Interviewer: The surface this binder covers is a stretch of loops and helices on a Cwf19-like C-terminal domain-containing protein from Gammaproteobacteria.

The target is: MEKNNCNICIELAGDLEQIEYRDYGELVKHGKNVLMETRGFCVIPSFGPLDKSHVMIVPKKHVNSFALIEGELKGEVEFIIDALSDYYLERFKERLFFFESGAGSSCDHSGGCIVHAHIHCVASTDRFESLLSMECSLTKVDDDTLFDTTHGYIWFRNENGDAYYCNRPLLPSQFLRYLYLISKNVNKRWNWRRDINIKEIGSVISAYSGLNI

The starting 92-residue minibinder is: MSEERREKLKAIERVLRYLEMGLRDPEYDPEFYEEYMRVARRGLRFIGISEEIIEEAWEKAENMFRVRFEEGDPEKLERLKQDFLDFVRGQV

Predicted starting complex, target first:
Amino acid sequence: MEKNNCNICIELAGDLEQIEYRDYGELVKHGKNVLMETRGFCVIPSFGPLDKSHVMIVPKKHVNSFALIEGELKGEVEFIIDALSDYYLERFKERLFFFESGAGSSCDHSGGCIVHAHIHCVASTDRFESLLSMECSLTKVDDDTLFDTTHGYIWFRNENGDAYYCNRPLLPSQFLRYLYLISKNVNKRWNWRRDINIKEIGSVISAYSGLNI
Amino acid sequence: MSEERREKLKAIERVLRYLEMGLRDPEYDPEFYEEYMRVARRGLRFIGISEEIIEEAWEKAENMFRVRFEEGDPEKLERLKQDFLDFVRGQV
Repeated sequence: MEKNNCNICIELAGDLEQIEYRDYGELVKHGKNVLMETRGFCVIPSFGPLDKSHVMIVPKKHVNSFALIEGELKGEVEFIIDALSDYYLERFKERLFFFESGAGSSCDHSGGCIVHAHIHCVASTDRFESLLSMECSLTKVDDDTLFDTTHGYIWFRNENGDAYYCNRPLLPSQFLRYLYLISKNVNKRWNWRRDINIKEIGSVISAYSGLNI
Repeated sequence: MSEERREKLKAIERVLRYLEMGLRDPEYDPEFYEEYMRVARRGLRFIGISEEIIEEAWEKAENMFRVRFEEGDPEKLERLKQDFLDFVRGQV
């Protein structure tokens, strides 16, 4: 696990002294941030959650993108996706979709770019997939797919389980969060660095409180 | 029109959408301003626009942000958006 200035590594290590946001540090201190854990991954709330569904699947090891995760751990990712989807459908009667902005090794850094791999999980919307397809040429993922781990990629799995990707997208940091909010017609801040929104993080934790049953 | 030109026009629309993402922010954020401008510039390079023309387009984009956050004039901002599109479309 890389611990330098990666906020996800700091969070997963429980390094309370390095956690930038004191309120969130209190959640980490009591383990409330880890909503699910497997051998290789954790599920944690997103900073600046887009709604109460918004969690992230993160590897315990610091890697730039899920394309760098080796085959024996890929089954864990699918298990987590299925567990989240089944839980959310049962409790809220809503389906989830998942997306990743996979960072490349030559990633340009901005204040909103997290280099530690993370898959976003949010409640599905009717418009998001069509809006995303207007912004980039989505190709269906298959066994021959090669993700661009140098320049980055977008990966999207819709509520029906169909996955798509786009290598070398020309999209700014946090664009998918912005697009998601458009798809919901919600006037919310998409830029988590301005406000991690601790109250909404609490709502996410509450929404997933039954996940371990 | 040719398929190549059609794709370039679509890419120009995407560049404006990147800029609009930043223009929609309720408050100016210099870190995200730099990101939006960097991505927009990269998008113009991708479709083959010369660095000289990119500098002129860049000045137009910077003016959009100034009008949005310093002047707060939505009609002027819409004119600047259209001016940006017309200028860049004229380069392809």

What does that surface offer?

Designer: A nonpolar patch, including target L170, P172, F175, Y178 and W190, bordered by acidic E135 and basic R189 and R194. The binder covers it with two helices and their connecting loop. All structures and binding outcomes here are computed, and none is measured.

Interviewer: Is a variant with M21Q and F32E expected to keep, gain or lose binding?

Designer: Likely to lose binding. Binder M21, in helix 1, lies against target P172, F175, Y178 and W190, while binder F32, in helix 2, meets target G112 and N191. The variant cannot be placed reliably. Polar glutamine may suit the aromatic patch poorly, though this step cannot separate the edits.

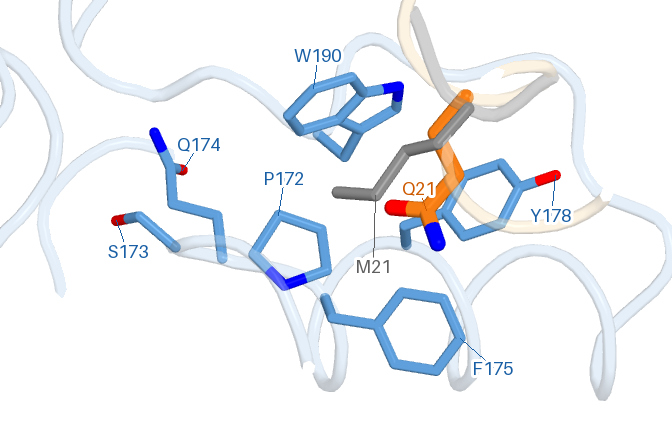
M21Q laid onto the parent's pose near target P172, F175, Y178 and W190, with the old side chain gray, the new orange and target residues blue. In every panel, a dashed line is a polar contact in that particular model; the text counts only contacts that most of the models share.

Interviewer: Could Y18H give a tighter hold?

Designer: Yes, a far tighter predicted hold, and it joins the parent sequence. Like tyrosine, this helix 1 histidine hydrogen-bonds to the target's L170 backbone and touches L171 and P172. It gives up packing against L170 but adds contact with F175 and a hydrogen bond to E135, so the smaller polar ring probably fits better. Binder D25 also gains contact with target W190.

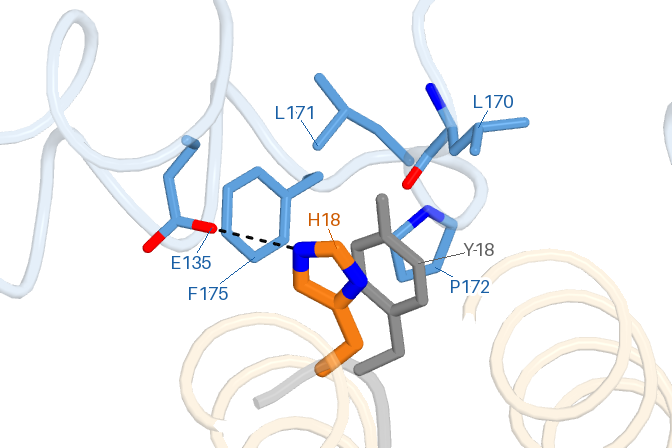
Y18H with target E135, L170, L171, P172 and F175.

Interviewer: Were the binder to carry R17N, how would it fare?

Designer: Likely worse than the parent sequence. Helix 1's salt bridge to target E135 becomes a hydrogen bond, and binder D29 loses its bridge to target R194. Short, neutral asparagine seems a poorer partner for glutamate.

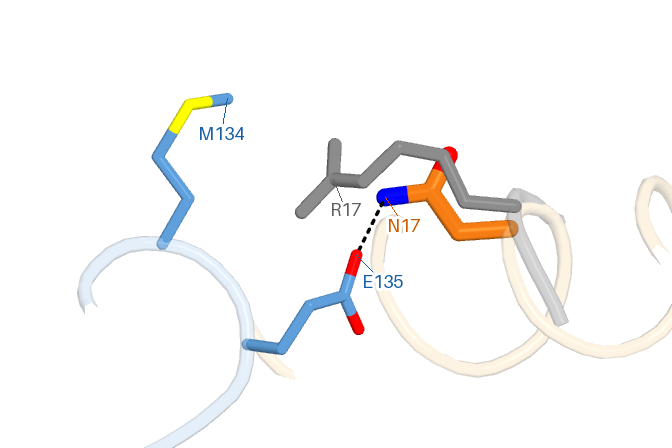
R17N with target M134 and E135.

Interviewer: Do H18M, E20N and D29A improve recognition?

Designer: No, predicted recognition worsens greatly, leaving no dependable arrangement. Methionine cannot reproduce binder H18's hydrogen bonds, and alanine in the loop cannot bridge to target R194. Binder E20 only grazes target Y178. Lost polar contacts may explain it, but no single edit takes the blame.

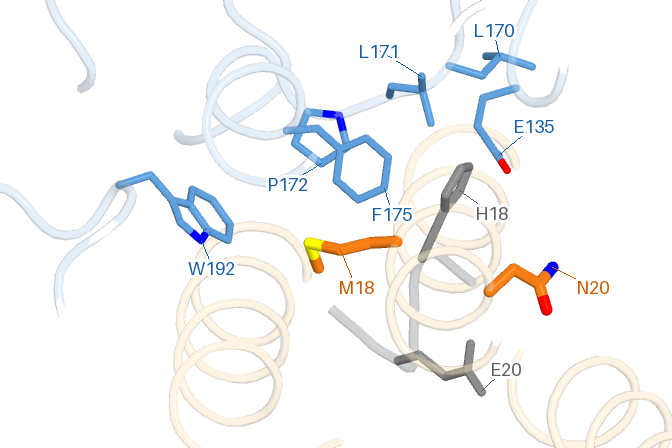
H18M and E20N with target E135, L170, P172 and F175.

Interviewer: What is the net effect of G43Y?

Designer: A large predicted loss, with no clear docking position. This helix 2 glycine just brushes target L170, and there may be no room for a ring.

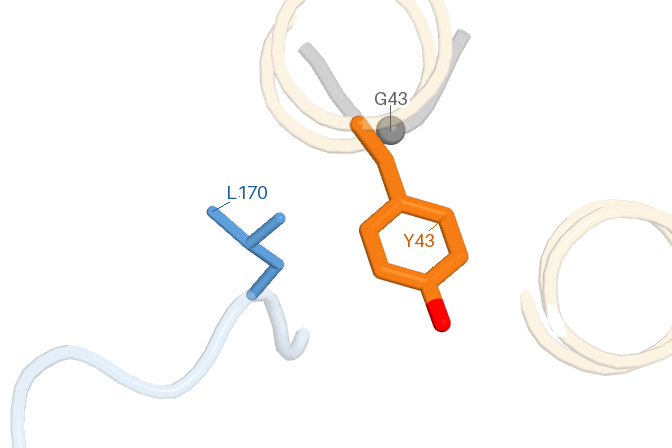
G43Y laid onto the parent's pose beside target L170.

Interviewer: Should M21W keep, gain or lose binding?

Designer: Likely to lose a great deal. The methionine nestles among target P172, Q174, F175, Y178 and W190, whereas the variant has no trustworthy placement. Tryptophan is also hydrophobic, so size and flexibility presumably matter here.

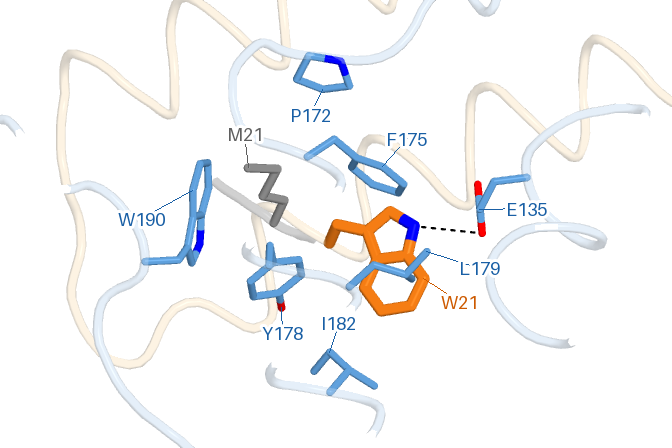
M21W with target P172, F175, Y178 and W190.

Interviewer: Could R14H, D25M and E27W tighten the hold?

Designer: No, the modelled hold is far looser and its geometry uncertain. In the parent sequence, binder R14 touches target E135 and hydrogen-bonds to the M134 backbone, while binder loop residues D25 and E27 form salt bridges with target R194. Removing complementary charges at both borders is a plausible cause.

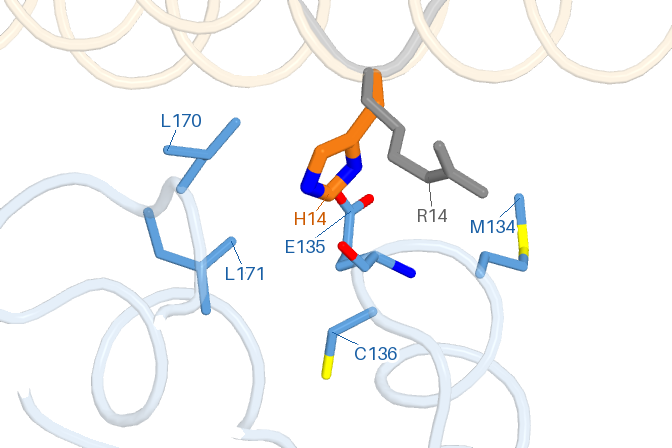
R14H laid onto the parent's pose near target M134 and E135.

Interviewer: How would E20I, D25L and Y36N fare?

Designer: Likely far worse, with no convincing complex. Binder E20 makes little contact, but leucine cannot keep D25's salt bridge to target R194, and asparagine removes the helix 2 ring resting on target P172 and W190. Either loss could contribute.

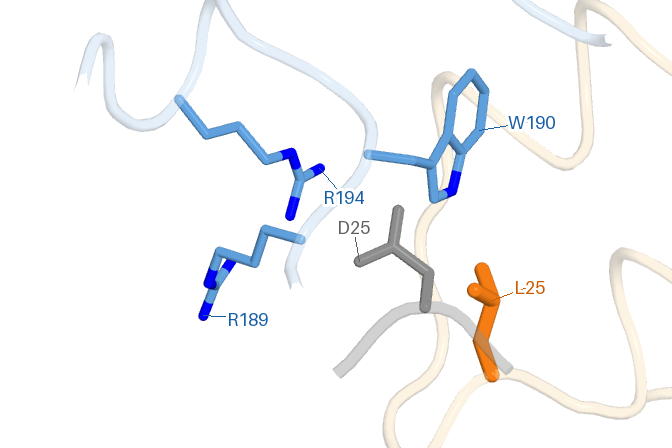
D25L with target R189, W190 and R194.

Interviewer: Do F32E and R42E improve recognition?

Designer: Yes, predicted recognition improves, and both enter the parent sequence. Where phenylalanine leans on target W190 and N191, binder E32 hydrogen-bonds to N191 and forms a salt bridge with R194. Binder position 42 skims target L170 either way. The gain comes despite binder D29 losing its bridge to R194 and binder E35 losing contact with target P172 and S173. The new charge pair is a reasonable explanation, though neither edit is isolated.

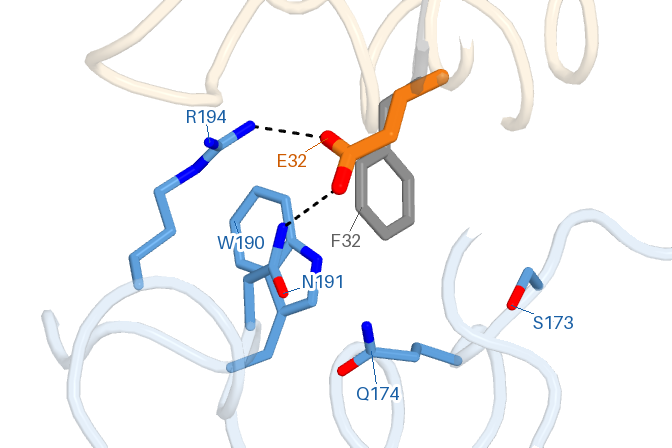
F32E with target W190, N191 and R194.

Interviewer: What is the net effect of E31N?

Designer: No net effect is predicted, and the parent sequence stays. Neither side chain at this helix 2 position makes lasting contact with the target.

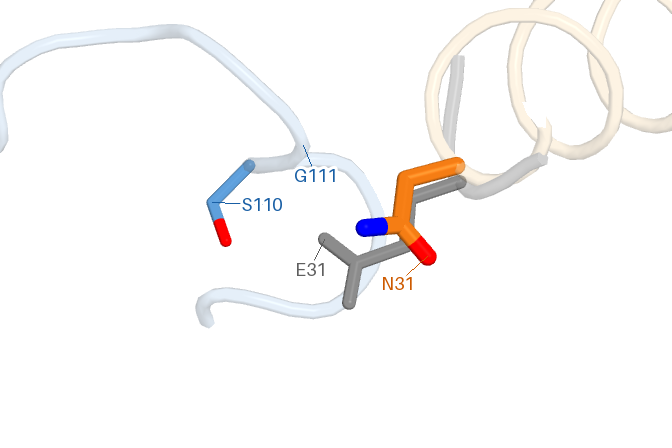
E31N with target S110 and G111.

Interviewer: Are D25E, F46L and N63E expected to keep, gain or lose binding?

Designer: Likely to gain, and all are carried forward. Binder E25 keeps aspartate's contacts with target W190 and R194 and adds a hydrogen bond to N191, perhaps through its longer reach. Binder L46 touches target L170 less than phenylalanine does, and position 63, in helix 3, has no steady contact either way. Binder P26 gains contact with target R194, and binder V39 with target L170, while binder E27 loses its packing and salt bridge with R194. The credit belongs to the set.

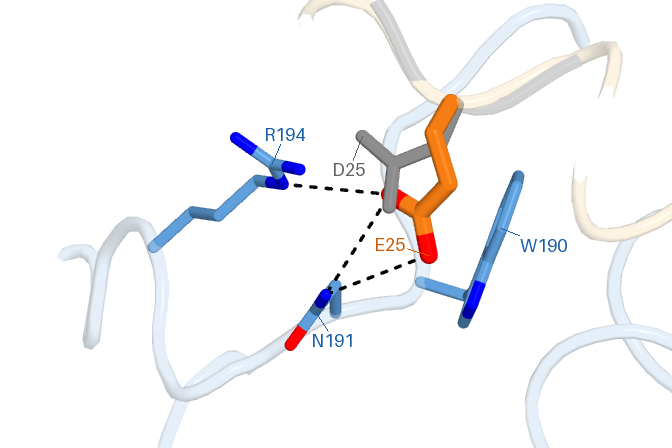
D25E with target W190, N191 and R194.

Interviewer: Could E25F and E32W give a tighter hold?

Designer: No, a far looser one is expected, without a reliable placement. Both glutamates pair with target N191 and R194. Aromatic rings add bulk and remove the charge that this site appears to prefer.

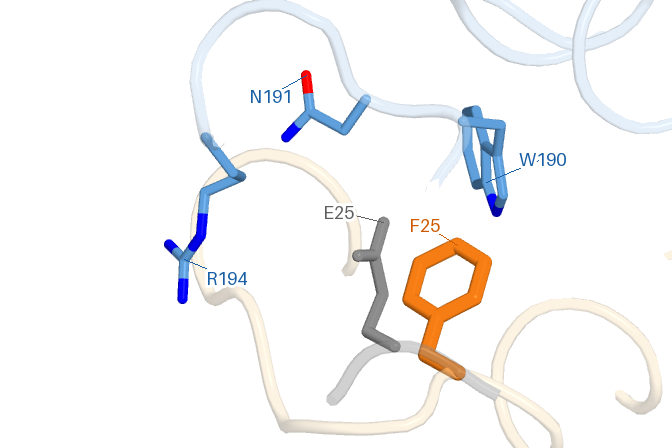
E25F with target W190, N191 and R194.

Interviewer: Were the binder to carry R24H and Y36L, how would it compare?

Designer: Likely far worse. Binder R24, ending helix 1, hydrogen-bonds to target Y178 and lies against Y178 and W190; histidine keeps only the Y178 packing. Binder L36 still meets target P172, as tyrosine does. Binder E25 trades its bonds to target N191 and R194 for R189 and W190, and binder P26 loses target R189. That rearrangement may be costly, but either edit could be responsible.

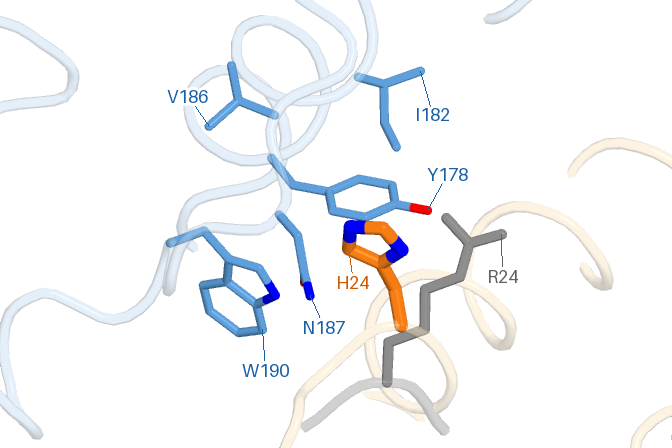
R24H with target Y178, I182 and W190.

Interviewer: Do R14Q, P26I and V39I improve recognition?

Designer: No, computed recognition worsens sharply, and the new contacts are unresolved. In the parent sequence, R14 meets target E135, P26 meets target R189 and R194, and V39 sits against target L170, L171 and P172. Lost charge, a looser loop or crowding could each contribute.

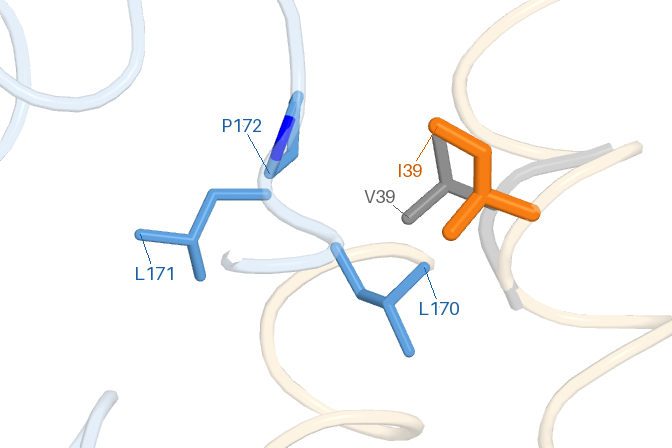
V39I with target L170, L171 and P172.

Interviewer: What is the net effect of Y36W and G43F?

Designer: A large predicted loss, with no settled binding mode. Both enlarge helix 2 residues, facing target P172 and L170 respectively. Crowding would be consistent with G43Y, though tryptophan's share is unknown.

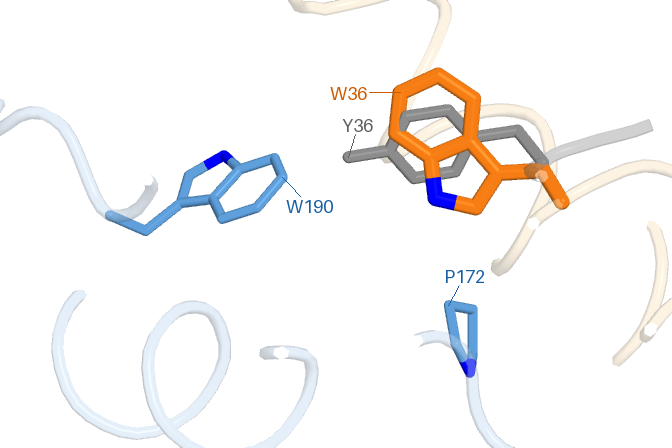
Y36W with target P172 and W190.

Interviewer: Which design ranks best overall?

Designer: The one carrying Y18H, D25E, F32E, R42E, F46L and N63E. It has a confidently modelled interface and is predicted to bind far better than the start.

Its sequence is: MSEERREKLKAIERVLRHLEMGLREPEYDPEEYEEYMRVAREGLRLIGISEEIIEEAWEKAEEMFRVRFEEGDPEKLERLKQDFLDFVRGQV

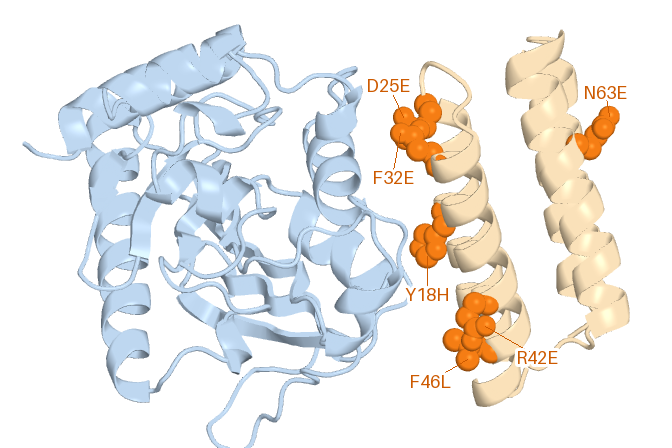
The final complex, with the target pale blue, the binder pale orange and side chains that differ from the start as orange spheres.

Interviewer: What does this target want from a binder?

Designer: On helix 1, the predictions favor histidine at 18 and arginine at 17, both engaging target E135, and flexible methionine at 21 among target P172, F175, Y178 and W190. Single edits support those choices.

Grouped edits suggest the rest: glutamates at binder 25 and 32 for target N191 and R194, arginines at 14 and 24 for target E135 and Y178 respectively, proline at 26 in the loop, and tyrosine at 36 and valine at 39 over target P172. The predictions disfavor large rings at binder 21 or 43, and removing the acids that face target R194.